User: The surface I want to cover is a mostly helical patch of a bacterial DNA-binding regulator, with basic side chains along one stretch and a small greasy area beside it. What are we working with?

Reply: The target is MgrA, an HTH-type transcriptional regulator from Planctomycetia, and the binder is a nanobody. Every structure and every change in binding here is computed; none has been measured.

User: Here are the starting sequences, numbered sequentially along each chain.
Target: MTVDDTISMRLRRAYLTMHRAAQAHFAEFGVTVDQYVLLSVLADAEGIIQTELSERMSSDANTIGAMLRLLEQKQLVRREASETDRRAQRVYLTTIGKRLQKKLVRHSSQIHQTLEAALTPRKKQTLMKGLEEITQALQ
Starting nanobody: QVQLVESGGALVQPGGSLRLSCAASGFTFSDAIMRWYRQAPGKEREWVAGMTIFGDLTSYEDSVKGRFTISRDDARNTVYLQMNSLKPEDTAVYYCNVIDDDEYWGQGTQVTVSS

Backbone model:
Amino acid sequence: MTVDDTISMRLRRAYLTMHRAAQAHFAEFGVTVDQYVLLSVLADAEGIIQTELSERMSSDANTIGAMLRLLEQKQLVRREASETDRRAQRVYLTTIGKRLQKKLVRHSSQIHQTLEAALTPRKKQTLMKGLEEITQALQ
Amino acid sequence: QVQLVESGGALVQPGGSLRLSCAASGFTFSDAIMRWYRQAPGKEREWVAGMTIFGDLTSYEDSVKGRFTISRDDARNTVYLQMNSLKPEDTAVYYCNVIDDDEYWGQGTQVTVSS
């Protein structure tokens, strides 16, 4: 058995291949894929606590903080201290951020369609179940 | 109707600079995604630079990073591409592209970098 045949190396290769394609796609729209993901998480969960945002993006606090600072400077997001815990910051899209996120979503389907077309519905269901089992086993 | 008119293409020596303009009508720039593409003879059209609305978030193709800058002037409804340190491989027809609800293209402007 080679290193290339391990589950971990197969996951790494698939993820990095998808991530590079998404980066190339979103670069044409002036954003990174991570900026797109952050805006999309906020669209789904406005007012999310900044630490929860970091967890949801599987990213560290320094990386998320730097991205939020940039997006806040660009008036795409805003942050407010939580009324229930002043140490916690809640993160929101601005009106402008919401409009940008909606435009990006409209033009983001190519990656999703490519992934959906690569697998039969049965293979997709098996893959999704396997990914969840791996995640739970390593928590 | 949306119309995009590029201008500023010229013949220039290597190392020179040019500023391309894309004047738009029929929509508000501040609510669009603006892009520049180029097409060299015998090659496919390729992306050069992009800019989001409102945040001036920008991105560039690797070969032009540090040399090209996309910018906008909302009062003139115009987007620009400042091109510095031009190389012969930058020779192409440059197209302005706008995404609002739909995607729109200009007719292009020729840039020739020749020693």

Reply: The target's patch includes Ala27, Glu28, Phe29, Gly30, Lys74, Ile96, Arg99, Leu100, Lys103, Arg106 and His107. The binder's CDR3 brings Ile99 to Phe29 and His107, and its acids Asp100 and Asp101 to Lys103 and Arg106. Binder Arg35 pairs with target Glu28. The starting design is the current lead until a mutant beats it.

User: The first mutant combines D31W and F54W. Asp31, in CDR1, forms a salt bridge with target Arg99 and a hydrogen bond from its own backbone to Lys103. Phe54, in CDR2, lies against Ile96 and Arg99. How does the pair fare?

Reply: Predicted affinity decreases sharply, so the starting design stays in the lead. The model doesn't settle on a placement for this mutant, so there are no new contacts to trust. Losing a negative charge opposite Arg99 probably hurts, but the two edits can't be separated.

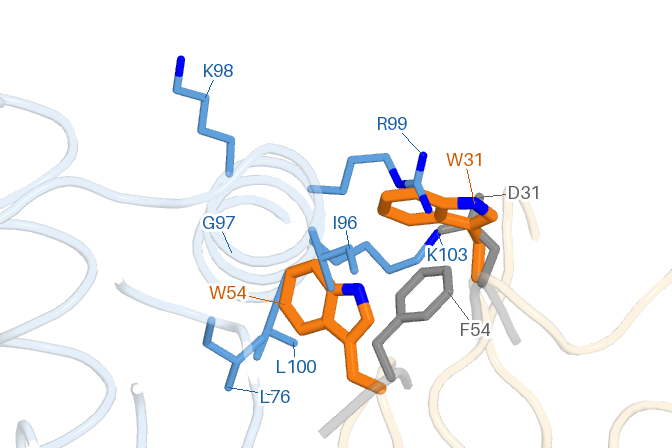
D31W and F54W laid onto the earlier design's pose, near target Arg99, Leu100 and Lys103, with old side chains gray, new ones orange and target residues blue. In every panel, a dashed line is a polar contact in that particular model; the discussion ignores those that don't recur across predictions.

User: Next come G55A and L57M, both in CDR2. Gly55 only grazes target Lys74, while Leu57 sits against Lys74 and Leu76. What happens?

Reply: This mutant is expected to be a much stronger binder, and both edits are carried forward in the new lead. Ala55 now skims Lys74, Leu76 and Ile96, and Met57 reaches Lys74 and Leu100. Elsewhere, Phe54 also meets Lys103, and binder Asp102 gains a salt bridge with Arg106. The added nonpolar surface may suit this area, though the prediction doesn't say which edit matters more.

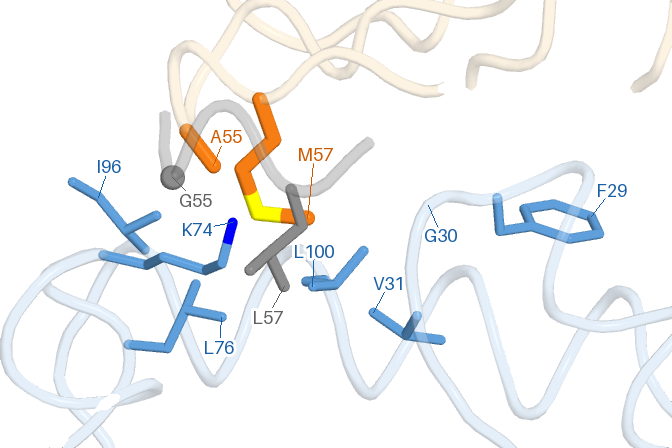
G55A and L57M beside target Lys74, Leu76, Ile96 and Leu100.

User: From that lead, try F54Y with D102I. Phe54 now touches Arg99, Leu100 and Lys103, and Asp102 in CDR3 holds its salt bridge with Arg106.

Reply: The modelled interaction gets much weaker, and the current lead is kept. Tyr54 rests against Ile96 instead of its former neighbors, and Ile102 finds no steady partner on the target. An uncharged isoleucine can't replace the salt bridge to Arg106, which likely contributes, but the tyrosine may share the blame.

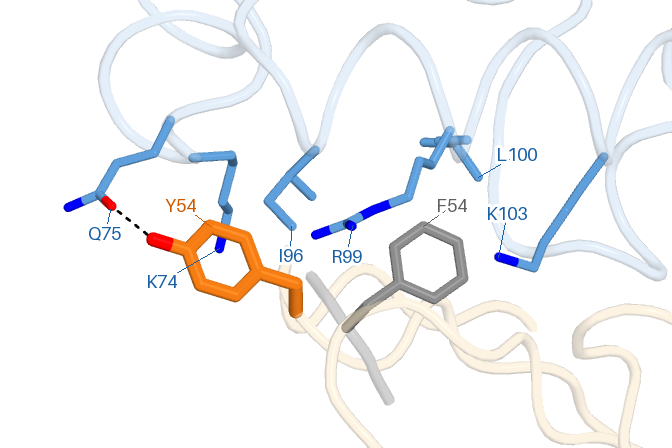
F54Y beside target Ile96, Arg99, Leu100 and Lys103.

User: What about I99T alone? Ile99 is the CDR3 residue nestled between target Phe29 and His107.

Reply: It comes out far behind in the prediction, so Ile99 stays. Thr99 still meets His107 but loses Phe29. Asp100 gains a salt bridge with Lys103 while giving up its backbone hydrogen bond there, and that isn't enough to compensate. Threonine is smaller and more polar, which probably makes it a poorer partner for a phenylalanine.

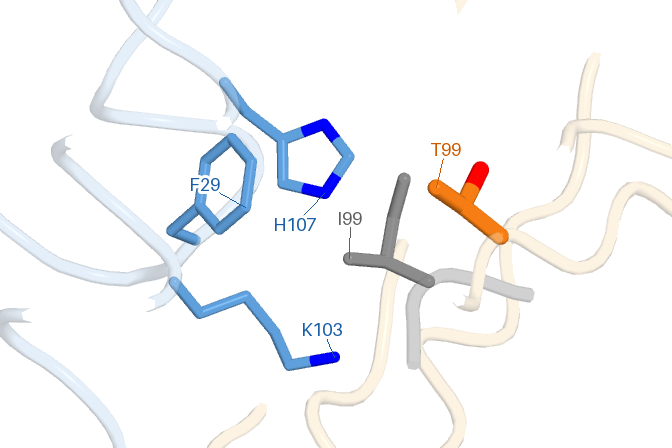
I99T beside target Phe29, Lys103 and His107.

User: Now F54Q by itself. The phenylalanine is still touching Arg99, Leu100 and Lys103.

Reply: Predicted affinity decreases, plainly though not drastically, and Phe54 remains in the lead. Gln54 touches Ile96 and leaves the other three. Some neighbors pick up contacts, including Asp31 with Arg99 and Ile33 with Leu100. A polar side chain is likely a weaker match for this partly greasy spot, where phenylalanine offers a broad nonpolar face.

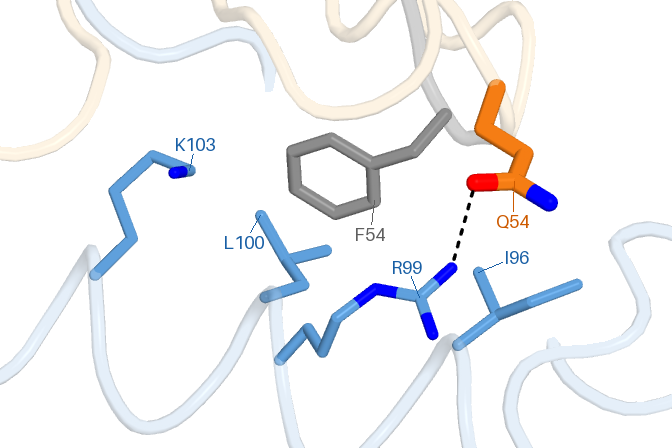
F54Q beside target Ile96, Arg99, Leu100 and Lys103.

User: Consider A32Y together with I99L. Ala32, in CDR1, has no steady contact with the target, and Ile99 still fills the space by Phe29 and His107.

Reply: The mutant is expected to be a much weaker binder, and the current lead stands. Yet Tyr32 still has no steady contact, and Leu99 touches the same two target residues as before. The CDR3 acids do trade partners: Asp102 loses its salt bridge with Arg106, while Asp101 gains one. These contacts don't explain so large a drop, nor do they show which edit causes it.

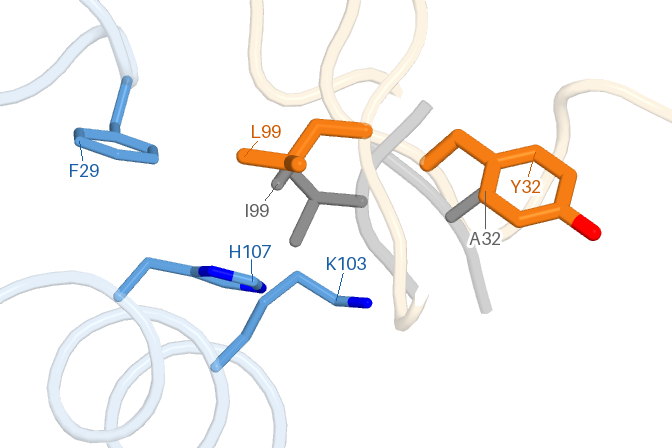
A32Y and I99L, with target Phe29, Lys103 and His107 drawn.

User: The next mutant carries R35M and S59T. Arg35 makes the salt bridge with target Glu28, and Ser59, in CDR2, lightly brushes Ala27 and Gly30.

Reply: It falls far behind the current lead in the prediction, so neither edit is kept. Met35 lies against Glu28 and Phe29, while the Thr59 side chain hydrogen-bonds to the backbone of Glu28. Asp102 also loses its salt bridge with Arg106. Methionine has no charge to offer Glu28, a likely part of the cost, but the threonine's share is unknown.

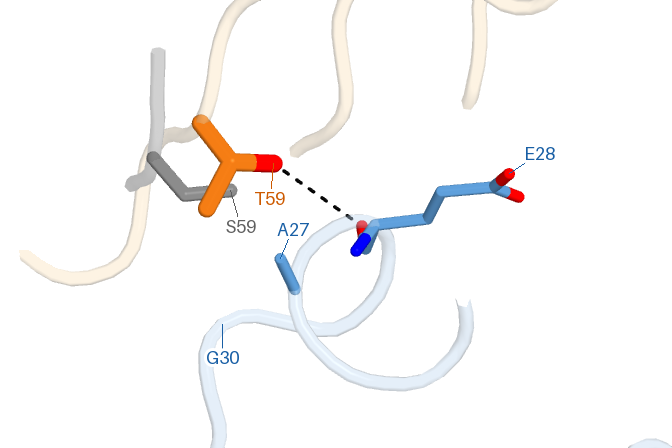
S59T beside target Ala27, Glu28 and Gly30.

User: Then S59Y with D101R. Ser59 has only that light touch on Ala27 and Gly30. Asp101 uses its backbone to hydrogen-bond to Arg106 and His107.

Reply: The modelled interaction gets stronger by a clear margin, and both edits enter the new lead. Tyr59 covers Phe29 and Gly30. Arg101 keeps the backbone hydrogen bonds and lies along Arg106, although that puts two positive charges close together. The aromatic tyrosine probably suits Phe29. Whether Arg101 helps or is merely tolerated can't be told from this pair.

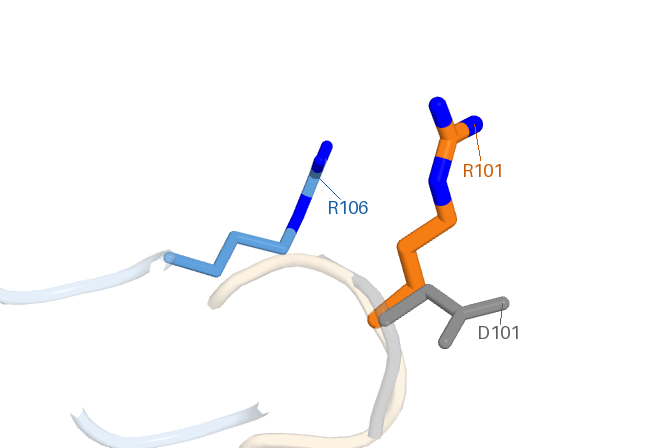
D101R beside target Arg106.

User: Suppose that new tyrosine is changed alone: Y59L. It currently touches Phe29 and Gly30.

Reply: Predicted affinity decreases greatly, so Tyr59 is retained. The model finds no dependable placement for the leucine mutant, which leaves its contacts unknown. Since leucine is also greasy, nonpolar character alone seems insufficient here; the tyrosine's aromatic ring or its polar hydroxyl may matter.

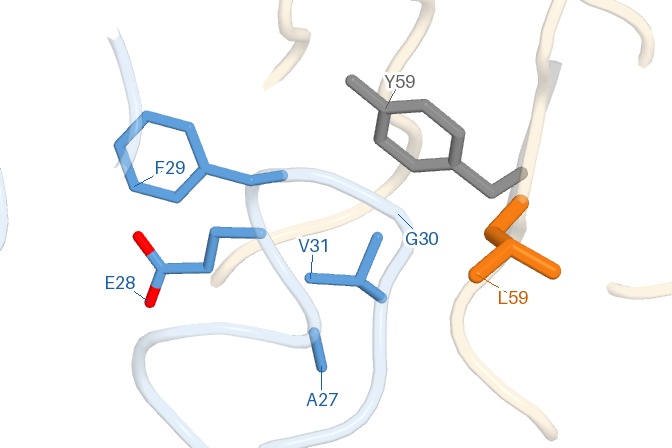
Y59L laid onto the earlier design's pose, near target Glu28, Phe29 and Gly30.

User: How about R35L plus F54V? Arg35's side chain now hydrogen-bonds to the backbone of Glu28, and Phe54 touches Arg99, Leu100 and Lys103.

Reply: A much weaker binder is expected, and the lead is unchanged. Again the mutant has no reliable modelled placement, so there are no new contacts to read. Leucine can't make arginine's polar contact, and valine is smaller than phenylalanine; either loss could contribute.

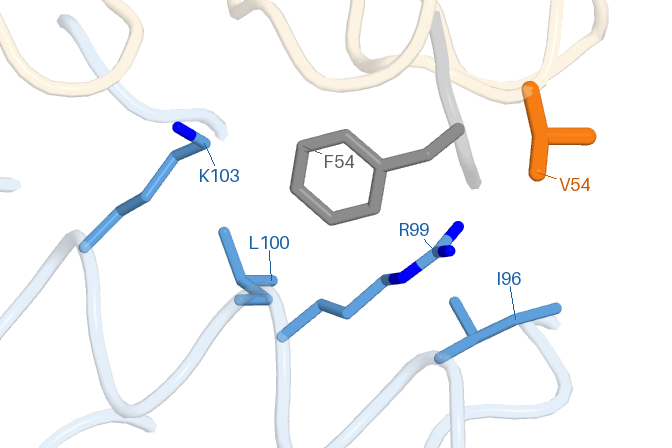
F54V laid onto the earlier design's pose, near target Ile96, Arg99, Leu100 and Lys103.

User: Next is T52V, a single edit in CDR2. Thr52 just skims target Phe29 and Leu100.

Reply: This one comes out clearly ahead in the prediction and becomes the current lead. Val52 sits firmly against Leu100, while binder Ile33 gives up its contact with Phe29. Replacing a polar hydroxyl with a nonpolar methyl group likely suits a leucine neighbor.

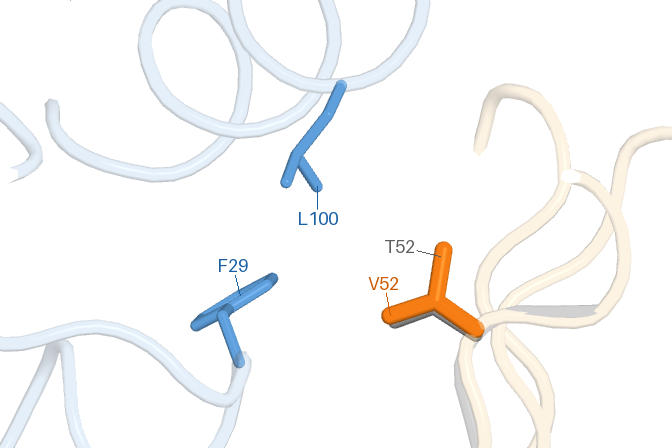
T52V beside target Phe29 and Leu100.

User: With Val52 in place, try Y59R and D100N. Tyr59 now covers Glu28, Phe29 and Gly30 and hydrogen-bonds to the backbone of Glu28. Asp100 offers Lys103 a backbone hydrogen bond.

Reply: The modelled interaction gets much weaker, so both original residues stay. Arg59 shifts to Ala27, Gly30 and Val31, losing Phe29 and the hydrogen bond. Asn100 keeps its backbone bond to Lys103 but no longer brings a negative charge near that lysine. Losing the aromatic ring is a plausible cause, though the asparagine may add to it.

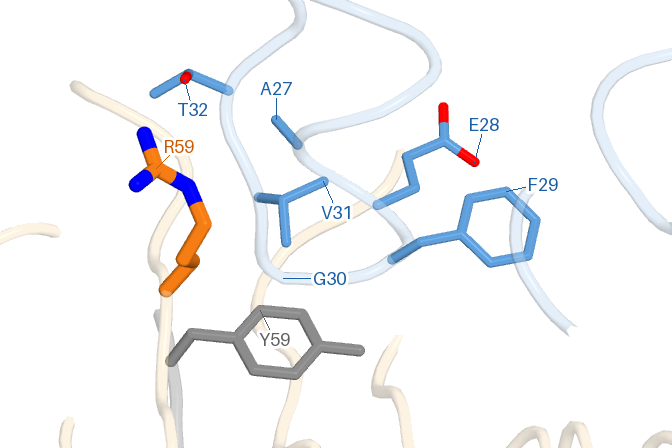
Y59R beside target Ala27, Glu28, Phe29, Gly30 and Val31.

User: What does S30K do? Ser30, in CDR1, makes a backbone hydrogen bond to target Arg99.

Reply: Predicted affinity is about the same, and the current lead keeps its serine. Lys30 has no steady contact with the target, so the lost hydrogen bond seems to count for little. A lysine also brings no attraction to a patch rich in positive charge.

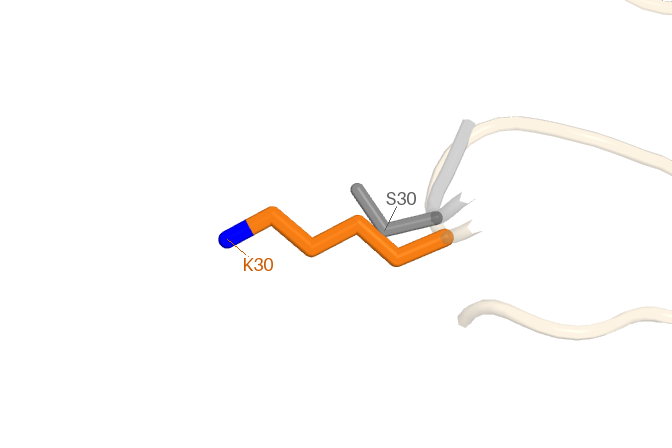
S30K, where no target residue is close enough to be drawn.

User: And S30T, at the same position with the same starting contact?

Reply: Here too the prediction shows essentially no change, and serine remains in the lead. Thr30 preserves the backbone hydrogen bond to Arg99. Serine and threonine are both small and polar, which fits the even result.

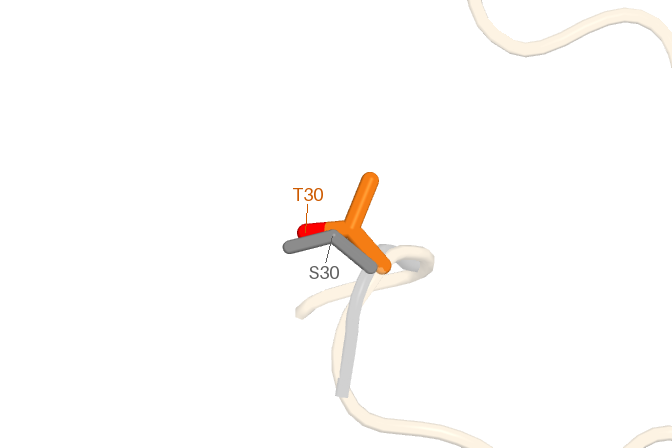
S30T, where no target residue is close enough to be drawn.

User: Now A55V with Y59N. Ala55 lightly touches Ile96, and Tyr59 has its contacts with Glu28, Phe29 and Gly30.

Reply: The mutant lands far behind the current lead in the prediction, so neither edit is adopted. Val55 gains firmer contact with Leu76 and Ile96. Asn59, however, is left with a side-chain hydrogen bond to the backbone of Ala27 and loses the tyrosine's broad contact. That loss probably outweighs the gain, though valine's own effect remains hidden.

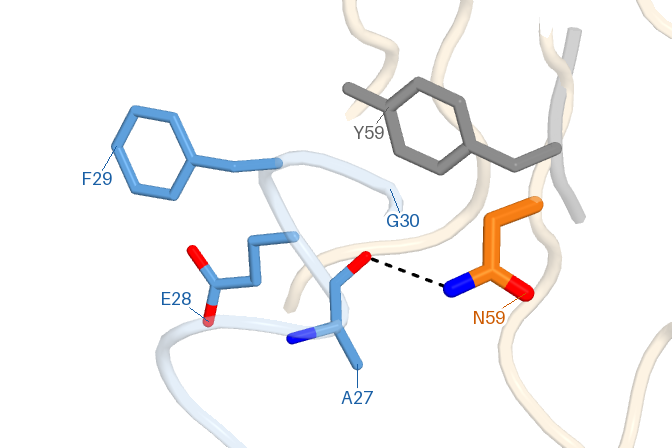
Y59N beside target Ala27, Glu28, Phe29 and Gly30.

User: Another pair is I33Q and Y59T. Ile33, in CDR1, rests on target Lys103, and Tyr59 is as before.

Reply: It is expected to be a much weaker binder, and the lead holds. Gln33 leaves Lys103 for Phe29, where its side chain also hydrogen-bonds to the backbone. Thr59 touches Gly30 and hydrogen-bonds to the backbone of Ala27, without reaching Phe29. The smaller, non-aromatic threonine likely costs contact, but the glutamine can't be cleared.

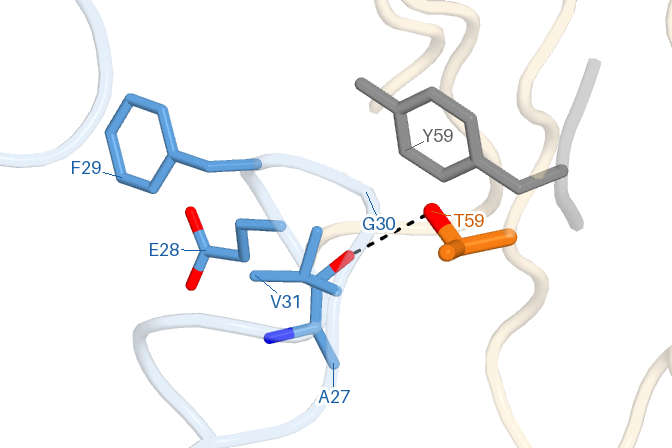
Y59T beside target Ala27, Glu28, Phe29 and Gly30.

User: So which design finishes as the overall best?

Reply: The one carrying G55A, L57M, S59Y, D101R and T52V. It is predicted to bind far more strongly than the starting design, with a confidently modelled interface.
Final nanobody: QVQLVESGGALVQPGGSLRLSCAASGFTFSDAIMRWYRQAPGKEREWVAGMVIFADMTYYEDSVKGRFTISRDDARNTVYLQMNSLKPEDTAVYYCNVIDRDEYWGQGTQVTVSS

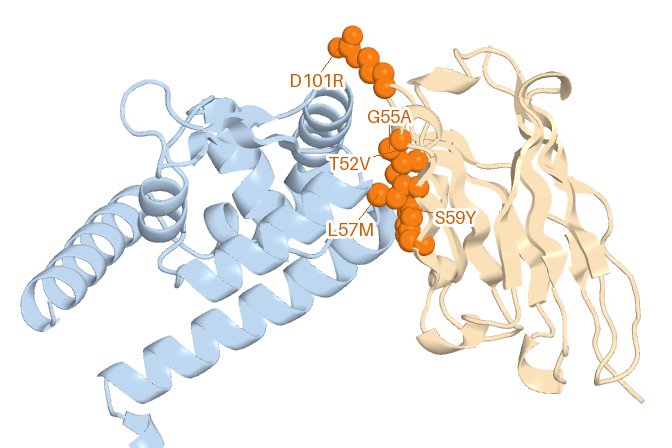
The whole final complex, target pale blue and binder pale orange, with the side chains that differ from the start as orange spheres.

User: What does this target want from a binder?

Reply: The predictions favor an aromatic residue at binder position 59, and specifically tyrosine, over Phe29 and Gly30. Leucine alone fails there, and arginine, asparagine and threonine all sit in losing pairs. Position 54 favors phenylalanine against Arg99, Leu100 and Lys103: glutamine alone is worse, and tryptophan, tyrosine and valine appear only in mutants that lose.

Position 99 wants a greasy side chain between Phe29 and His107. Isoleucine is the best seen and threonine is clearly poor, while leucine's setback came alongside A32Y. At position 52, nonpolar valine beats threonine beside Leu100. Ala55 and Met57 are favored as a pair, with their separate shares unknown.

Charge is the other theme. Acids at 31 and 102 face Arg99 and Arg106, and Arg35 faces Glu28. Replacing any of them with an uncharged residue coincides with a large predicted loss, but always beside a second edit, so keeping them is prudent rather than proven. Arg101 shows that a positive charge near Arg106 can be tolerated in a winning pair, not that it is desirable. Position 30 looks permissive, so it is a poor place to seek gains. Above all, avoid trading the broad contacts at 54 and 59 for small or polar side chains: a new hydrogen bond there doesn't make up for them in these predictions.